The target is the bacterial toxin HicA.

Target sequence: MRGLNVLKKVCIHYFGEGRQTSGSHLIFKMPWVGDPPVNIQESKDGKAKPSQVKQVLKAIKKKESDNEQQS

Starting nanobody, numbered sequentially along the chain: QWQLVESGGGLVQAGGSLRLSCTASGRLSSSSFIGWYRQTAGNEREWVAYIFSGGSTNYADSVKGRFTISRDNAKNTVYLQMNSLKPEDTAVYYCAAERLYVSDDYIREDVYSWGQGTPVTVSS

Co-folded model of the target and the binder:
């Protein structure tokens, strides 16, 4: 079953639609100032690369930490 | 039992419009999202659109600008508004409830419910 890979779905859930560049890349701007955007590349088998997963999980953890400080 | 019920399919002429509905039997969690898929004979199911709990949407290129996914939380219903229909849009349309799992060191998803399918035929 083909669709958005799981990493892109997680990014859209946490960070919004993202910006599609050439090919299969999506760029997600962080909701805070100062960090570079997260770049997601679809693999041939629809699975996320481990390095991209780690990058995304780190960004999610920062988002959750910032939300806790603000609320 | 968590269930999805689709409706709204039918026969329509090219250039016409249909609105599909997908009603859930229970409330969607914040980590759940709804997808629409479609399938023609002899092919795998093709993704069409997603709507996420925060309201973000995403569309397959073949339907962008023509299809709109939306949600009515009070009715536990997701809609797929299909405009400017083409014969190539002929398919059985399925909604699916999907769930994201995010931990410190992995991510995954599953589809935990599929609708029965609602057929759409677009005549030329």

All structures and binding effects described here come from computed models of the complex, not from measurements.

What does Y50W/L100D/D104A do to the starting nanobody?

It is predicted to impair binding severely. Beforehand, the binder's Y50 lies against target L4 and K9 and hydrogen-bonds to K9, its L100 meets target K9, V10 and H13, and its D104 only grazes target L57 and K61. The variant cannot be placed reliably on the target, and no single substitution can be blamed.

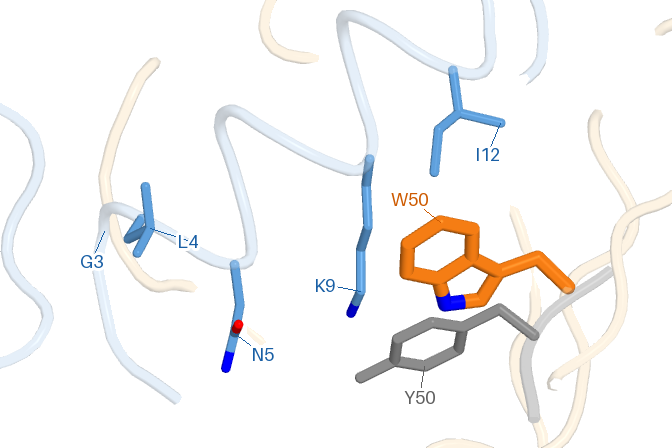
Y50W near target L4, K9 and I12, with the old side chain gray, the new one orange and target residues blue. Only one of the repeated predictions is pictured each time, with dashes for its possible hydrogen bonds; a bond that most other predictions lack is treated as absent in the text.

How does F52Q, in CDR2, fare?

It is computed to be unfavorable. The binder's F52 rests against target K9, I12 and H13, and with glutamine the binding mode becomes uncertain. A flexible polar amide is probably a poor substitute for a ring covering isoleucine and the hydrocarbon stem of lysine.

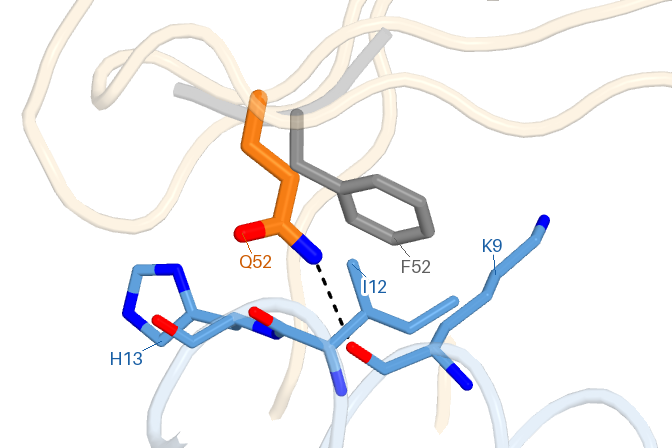
F52Q beside target K9, I12 and H13.

What about Y50Q, also in CDR2?

This design is predicted to impair binding and yields no dependable model of the complex. Glutamine can form hydrogen bonds, but it presumably cannot replace the broad surface that tyrosine presents to target L4 and K9.

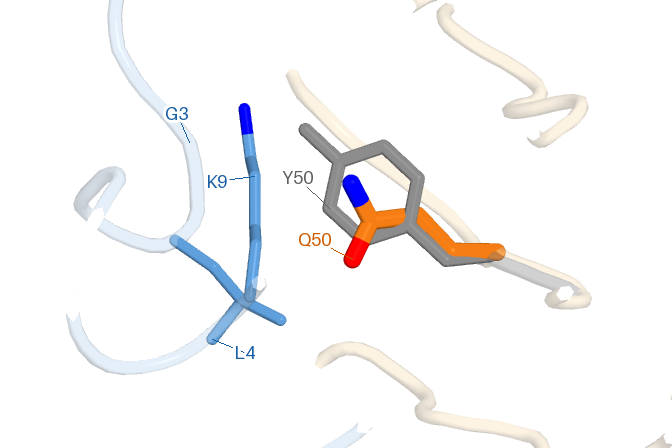
Y50Q laid onto the earlier design's pose, with target G3, L4 and K9.

Does L100I, in CDR3, make a difference?

It is predicted to be tolerated, with essentially no change. Isoleucine keeps leucine's contacts with target V10 and H13 but gives up K9. Nearby, the binder's I107 trades target V6 and L7 for V56, and its V102 loses target V10. Either hydrophobic isomer seems to suit this helical surface, and the starting design remains the current lead.

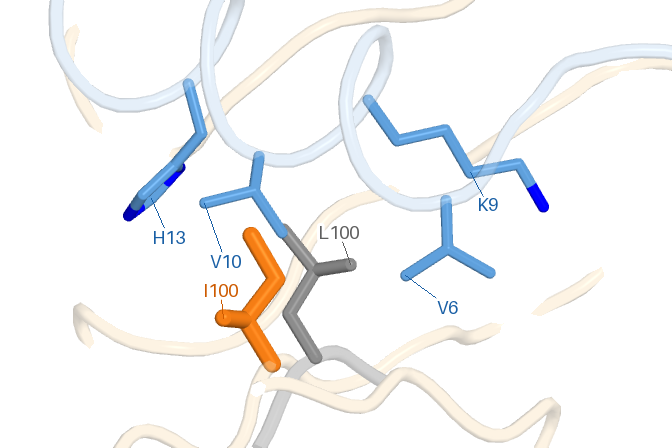
L100I among target V6, K9, V10 and H13.

What follows from S56A in CDR2?

Binding is predicted to improve, and this design becomes the current lead. Serine only skims target I12, G16 and E17, whereas alanine settles against E17. Elsewhere, the binder's E44 reaches target M1, its Y50 hydrogen-bonds to the backbone of target L4, and its K64 to target Q20, although its I107 loses target L7. Shedding a hydroxyl may let CDR2 sit more snugly against the target loop.

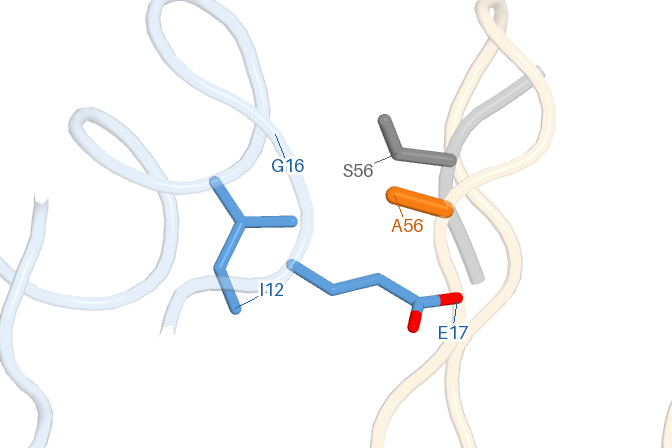
S56A next to target I12, G16 and E17.

With A56 in place, what is the effect of L100E?

The substitution is computed to be highly unfavorable, leaving no trustworthy pose. Although target K9 is close, a carboxylate probably pays too much to shed its water beside target V10 and H13, where leucine and isoleucine both fit.

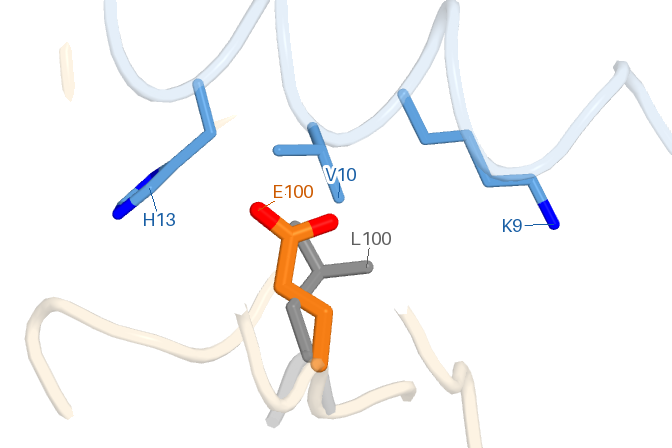
L100E superimposed on the earlier design's pose, with target K9, V10 and H13.

How does N58S/Y101K/V102I compare with the current lead?

It is predicted to be damaging. The binder's N58 lies against target L4 and I12, while the shorter serine merely brushes K8 and I12. Binder position 101 has no lasting contact with either side chain, and position 102 exchanges target V10 and I60 for Y14. The hydrogen bonds to the target's L4 backbone and Q20 disappear, as does the contact of binder V111 with target M1. Thinner packing at position 58 may contribute, but its effect is not isolated.

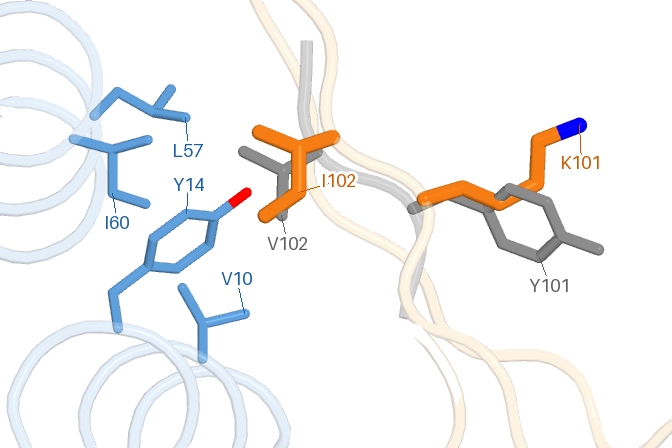
V102I and Y101K, with target V10, Y14, L57 and I60.

What happens with L100D/V102I/E109K, all in CDR3?

Binding is predicted to be greatly impaired, and the complex cannot be modelled with confidence. In the current lead, L100 and V102 both touch target V10, while E109 contacts target V6 and forms a salt bridge with target K9. An acid on the hydrophobic patch and a lysine facing another lysine are both plausible causes.

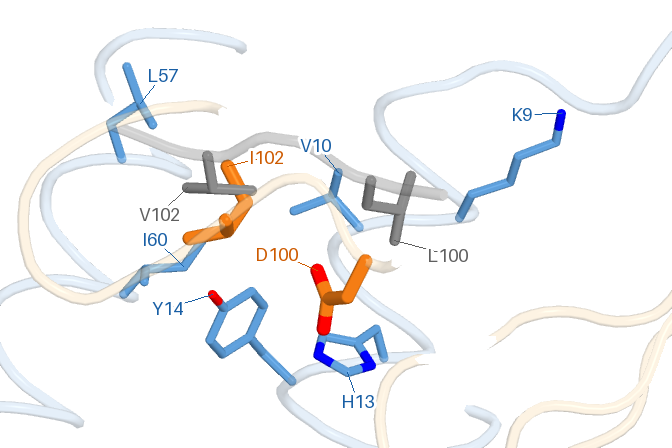
V102I and L100D laid onto the earlier design's pose, near target K9, V10, H13, Y14 and I60.

And T57I, back in CDR2?

It is computed to be unfavorable. The binder's T57 holds target E17 through backbone and side-chain hydrogen bonds, while isoleucine makes only glancing contact. Both residues are branched, so the missing hydroxyl is the likely reason.

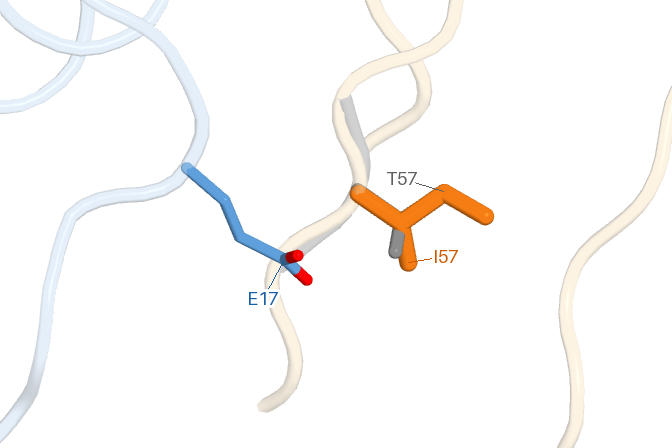
T57I beside target E17.

What does Y50F do?

It is predicted to be very damaging, with no reliable binding mode. Phenylalanine keeps the ring but lacks the hydroxyl of tyrosine, which hydrogen-bonds to the target's K9 and L4 backbone. Together with Y50Q, this suggests that neither a ring nor a polar group is enough alone.

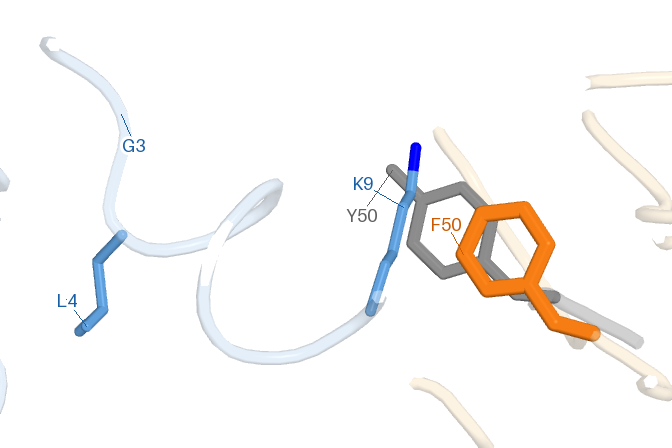
Y50F with target G3, L4 and K9.

Where does S31E/F33M/V102I stand?

This design is computed to be strongly unfavorable. In the current lead's CDR1, S31 hardly reaches target H13 and F33 leans on target K9, while V102 in CDR3 meets target V10 and I60. Losing the ring beside K9 could matter, but the variant's placement is too uncertain for contacts to explain the result.

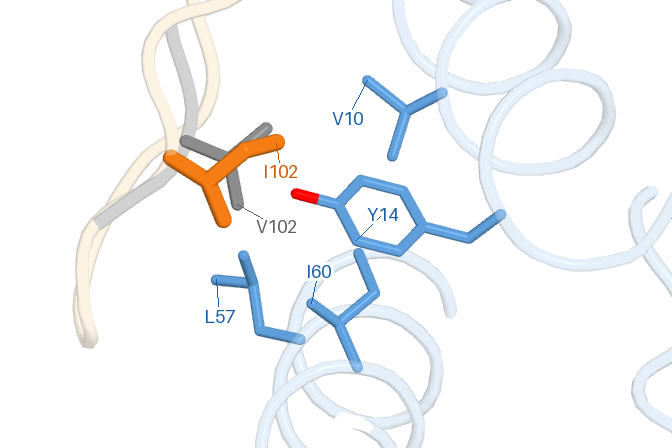
V102I among target V10, Y14, L57 and I60.

What comes of N58H/L100I/D105K?

The combination is predicted to be advantageous and becomes the current lead, retaining A56. The binder's H58 keeps target L4 and I12 and adds L26, on a strand. Its I100 touches target V10 and H13 but no longer K9, and position 105 stays at the fringe of target L57. Binder I107 gains target V56, while binder V102 loses target V10 and binder Y50 loses its hydrogen bond to target K9. Since L100I alone is neutral in the starting design, histidine's wider reach is a plausible explanation, though the charge reversal at 105 may also count.

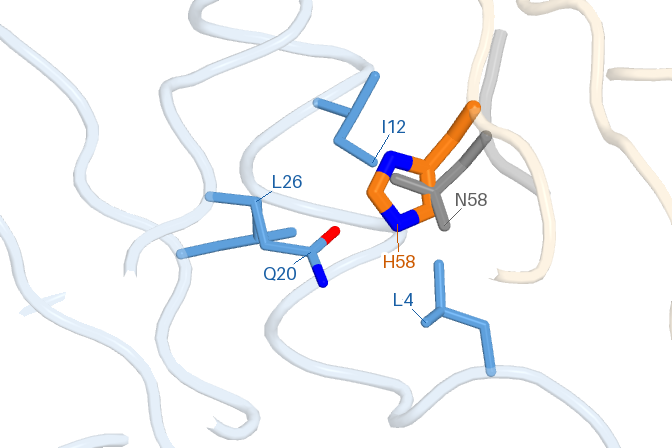
N58H near target L4, I12, Q20 and L26.

How does H58L affect this new lead?

It is predicted to impair binding sharply. Leucine still meets target L4 and I12 but misses L26, and the binder's E44 loses target R2. Asparagine and serine also fall short of L26, so the shape of histidine's flat, polar ring may matter more here than hydrophobicity.

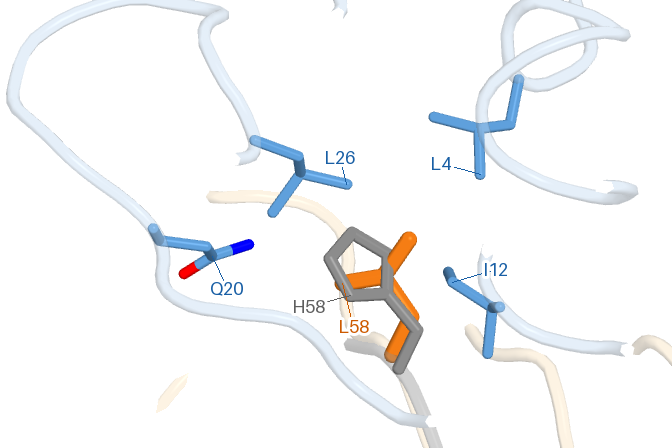
H58L near target L4, I12, Q20 and L26.

What is the result of E109V in CDR3?

It is computed to be favorable and is carried forward in the current lead. Valine preserves the contacts with target V6 and K9 while giving up the salt bridge to K9. The binder's E98 still pairs with that lysine, so a second acid may be dispensable, and a small hydrophobic side chain probably suits V6 better.

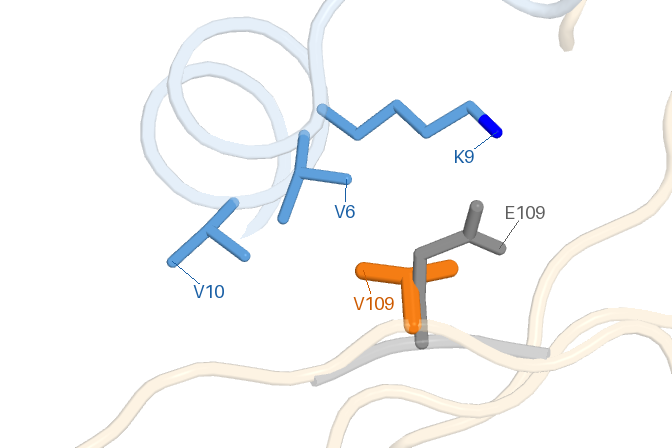
E109V beside target V6, K9 and V10.

How does Y50I fare in this background?

It is predicted to be highly damaging. Isoleucine retains target K9 but loses both the packing against target L4 and the hydrogen bond to its backbone. In the binder's framework, E44 parts from target M1 and R2, and R45 from M1, suggesting that tyrosine helps seat the target's N-terminus.

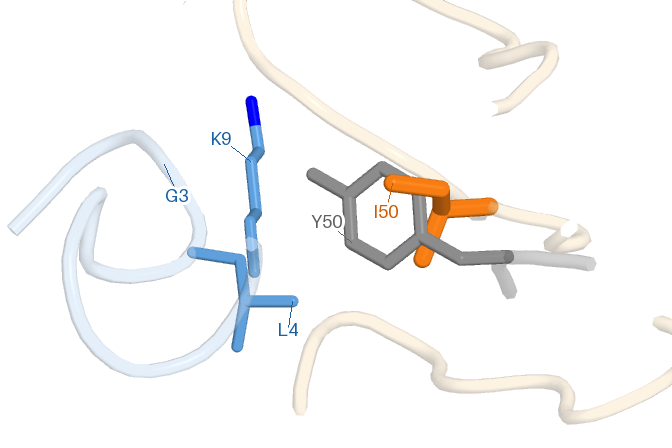
Y50I with target G3, L4 and K9.

And Y50R?

It is computed to be very unfavorable, and no credible pose emerges. Arginine probably cannot reproduce tyrosine's fit against target L4, and it would bring a positive charge next to target K9.

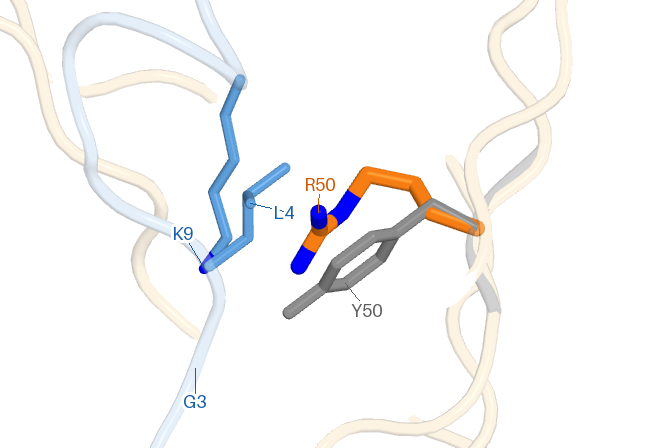
Y50R superimposed on the earlier design's pose, with target G3, L4 and K9.

Which design ranks highest overall?

It is S56A/N58H/L100I/D105K/E109V, predicted to improve binding greatly over the start.

Its sequence: QWQLVESGGGLVQAGGSLRLSCTASGRLSSSSFIGWYRQTAGNEREWVAYIFSGGATHYADSVKGRFTISRDNAKNTVYLQMNSLKPEDTAVYYCAAERIYVSDKYIRVDVYSWGQGTPVTVSS

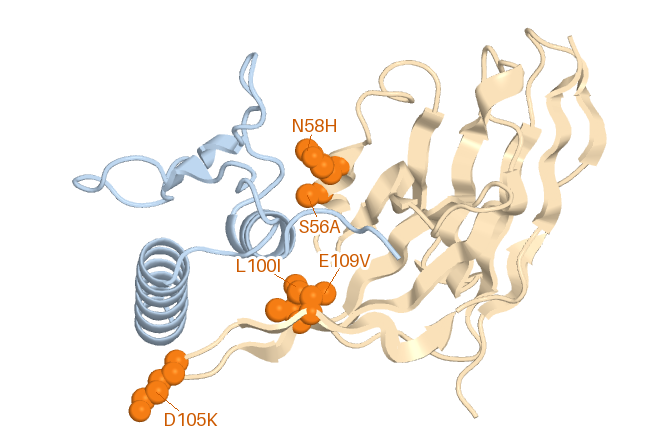
The whole final complex, with the target pale blue, the binder pale orange and side chains that differ from the start as orange spheres.

What does HicA want from a binder?

The predictions favor surrounding target K9 with the binder's aromatic F33, Y50 and F52, with E98 supplying a salt bridge. Tyrosine is preferred to every alternative tried at 50, probably because it combines a ring with a hydrogen bond to the target's L4 backbone. Elsewhere in CDR2, they favor a small alanine at 56 and a hydrogen-bonding threonine at 57 against target E17, and histidine at 58 across target L4, I12 and L26.

In CDR3, the favored design sets aliphatic side chains at 100, 102, 107 and 109 against the target's helices, around V6, V10, L57 and I60, and pairs binder D104 with target K61. Its framework contributes too: Y37, E44, R45, W47 and W114 hold the target's N-terminus, while D61 and K64 hydrogen-bond to target Q20. The predictions argue against replacing the binder's Y50, and against glutamine at 52, isoleucine at 57, leucine at 58 or an acid at 100.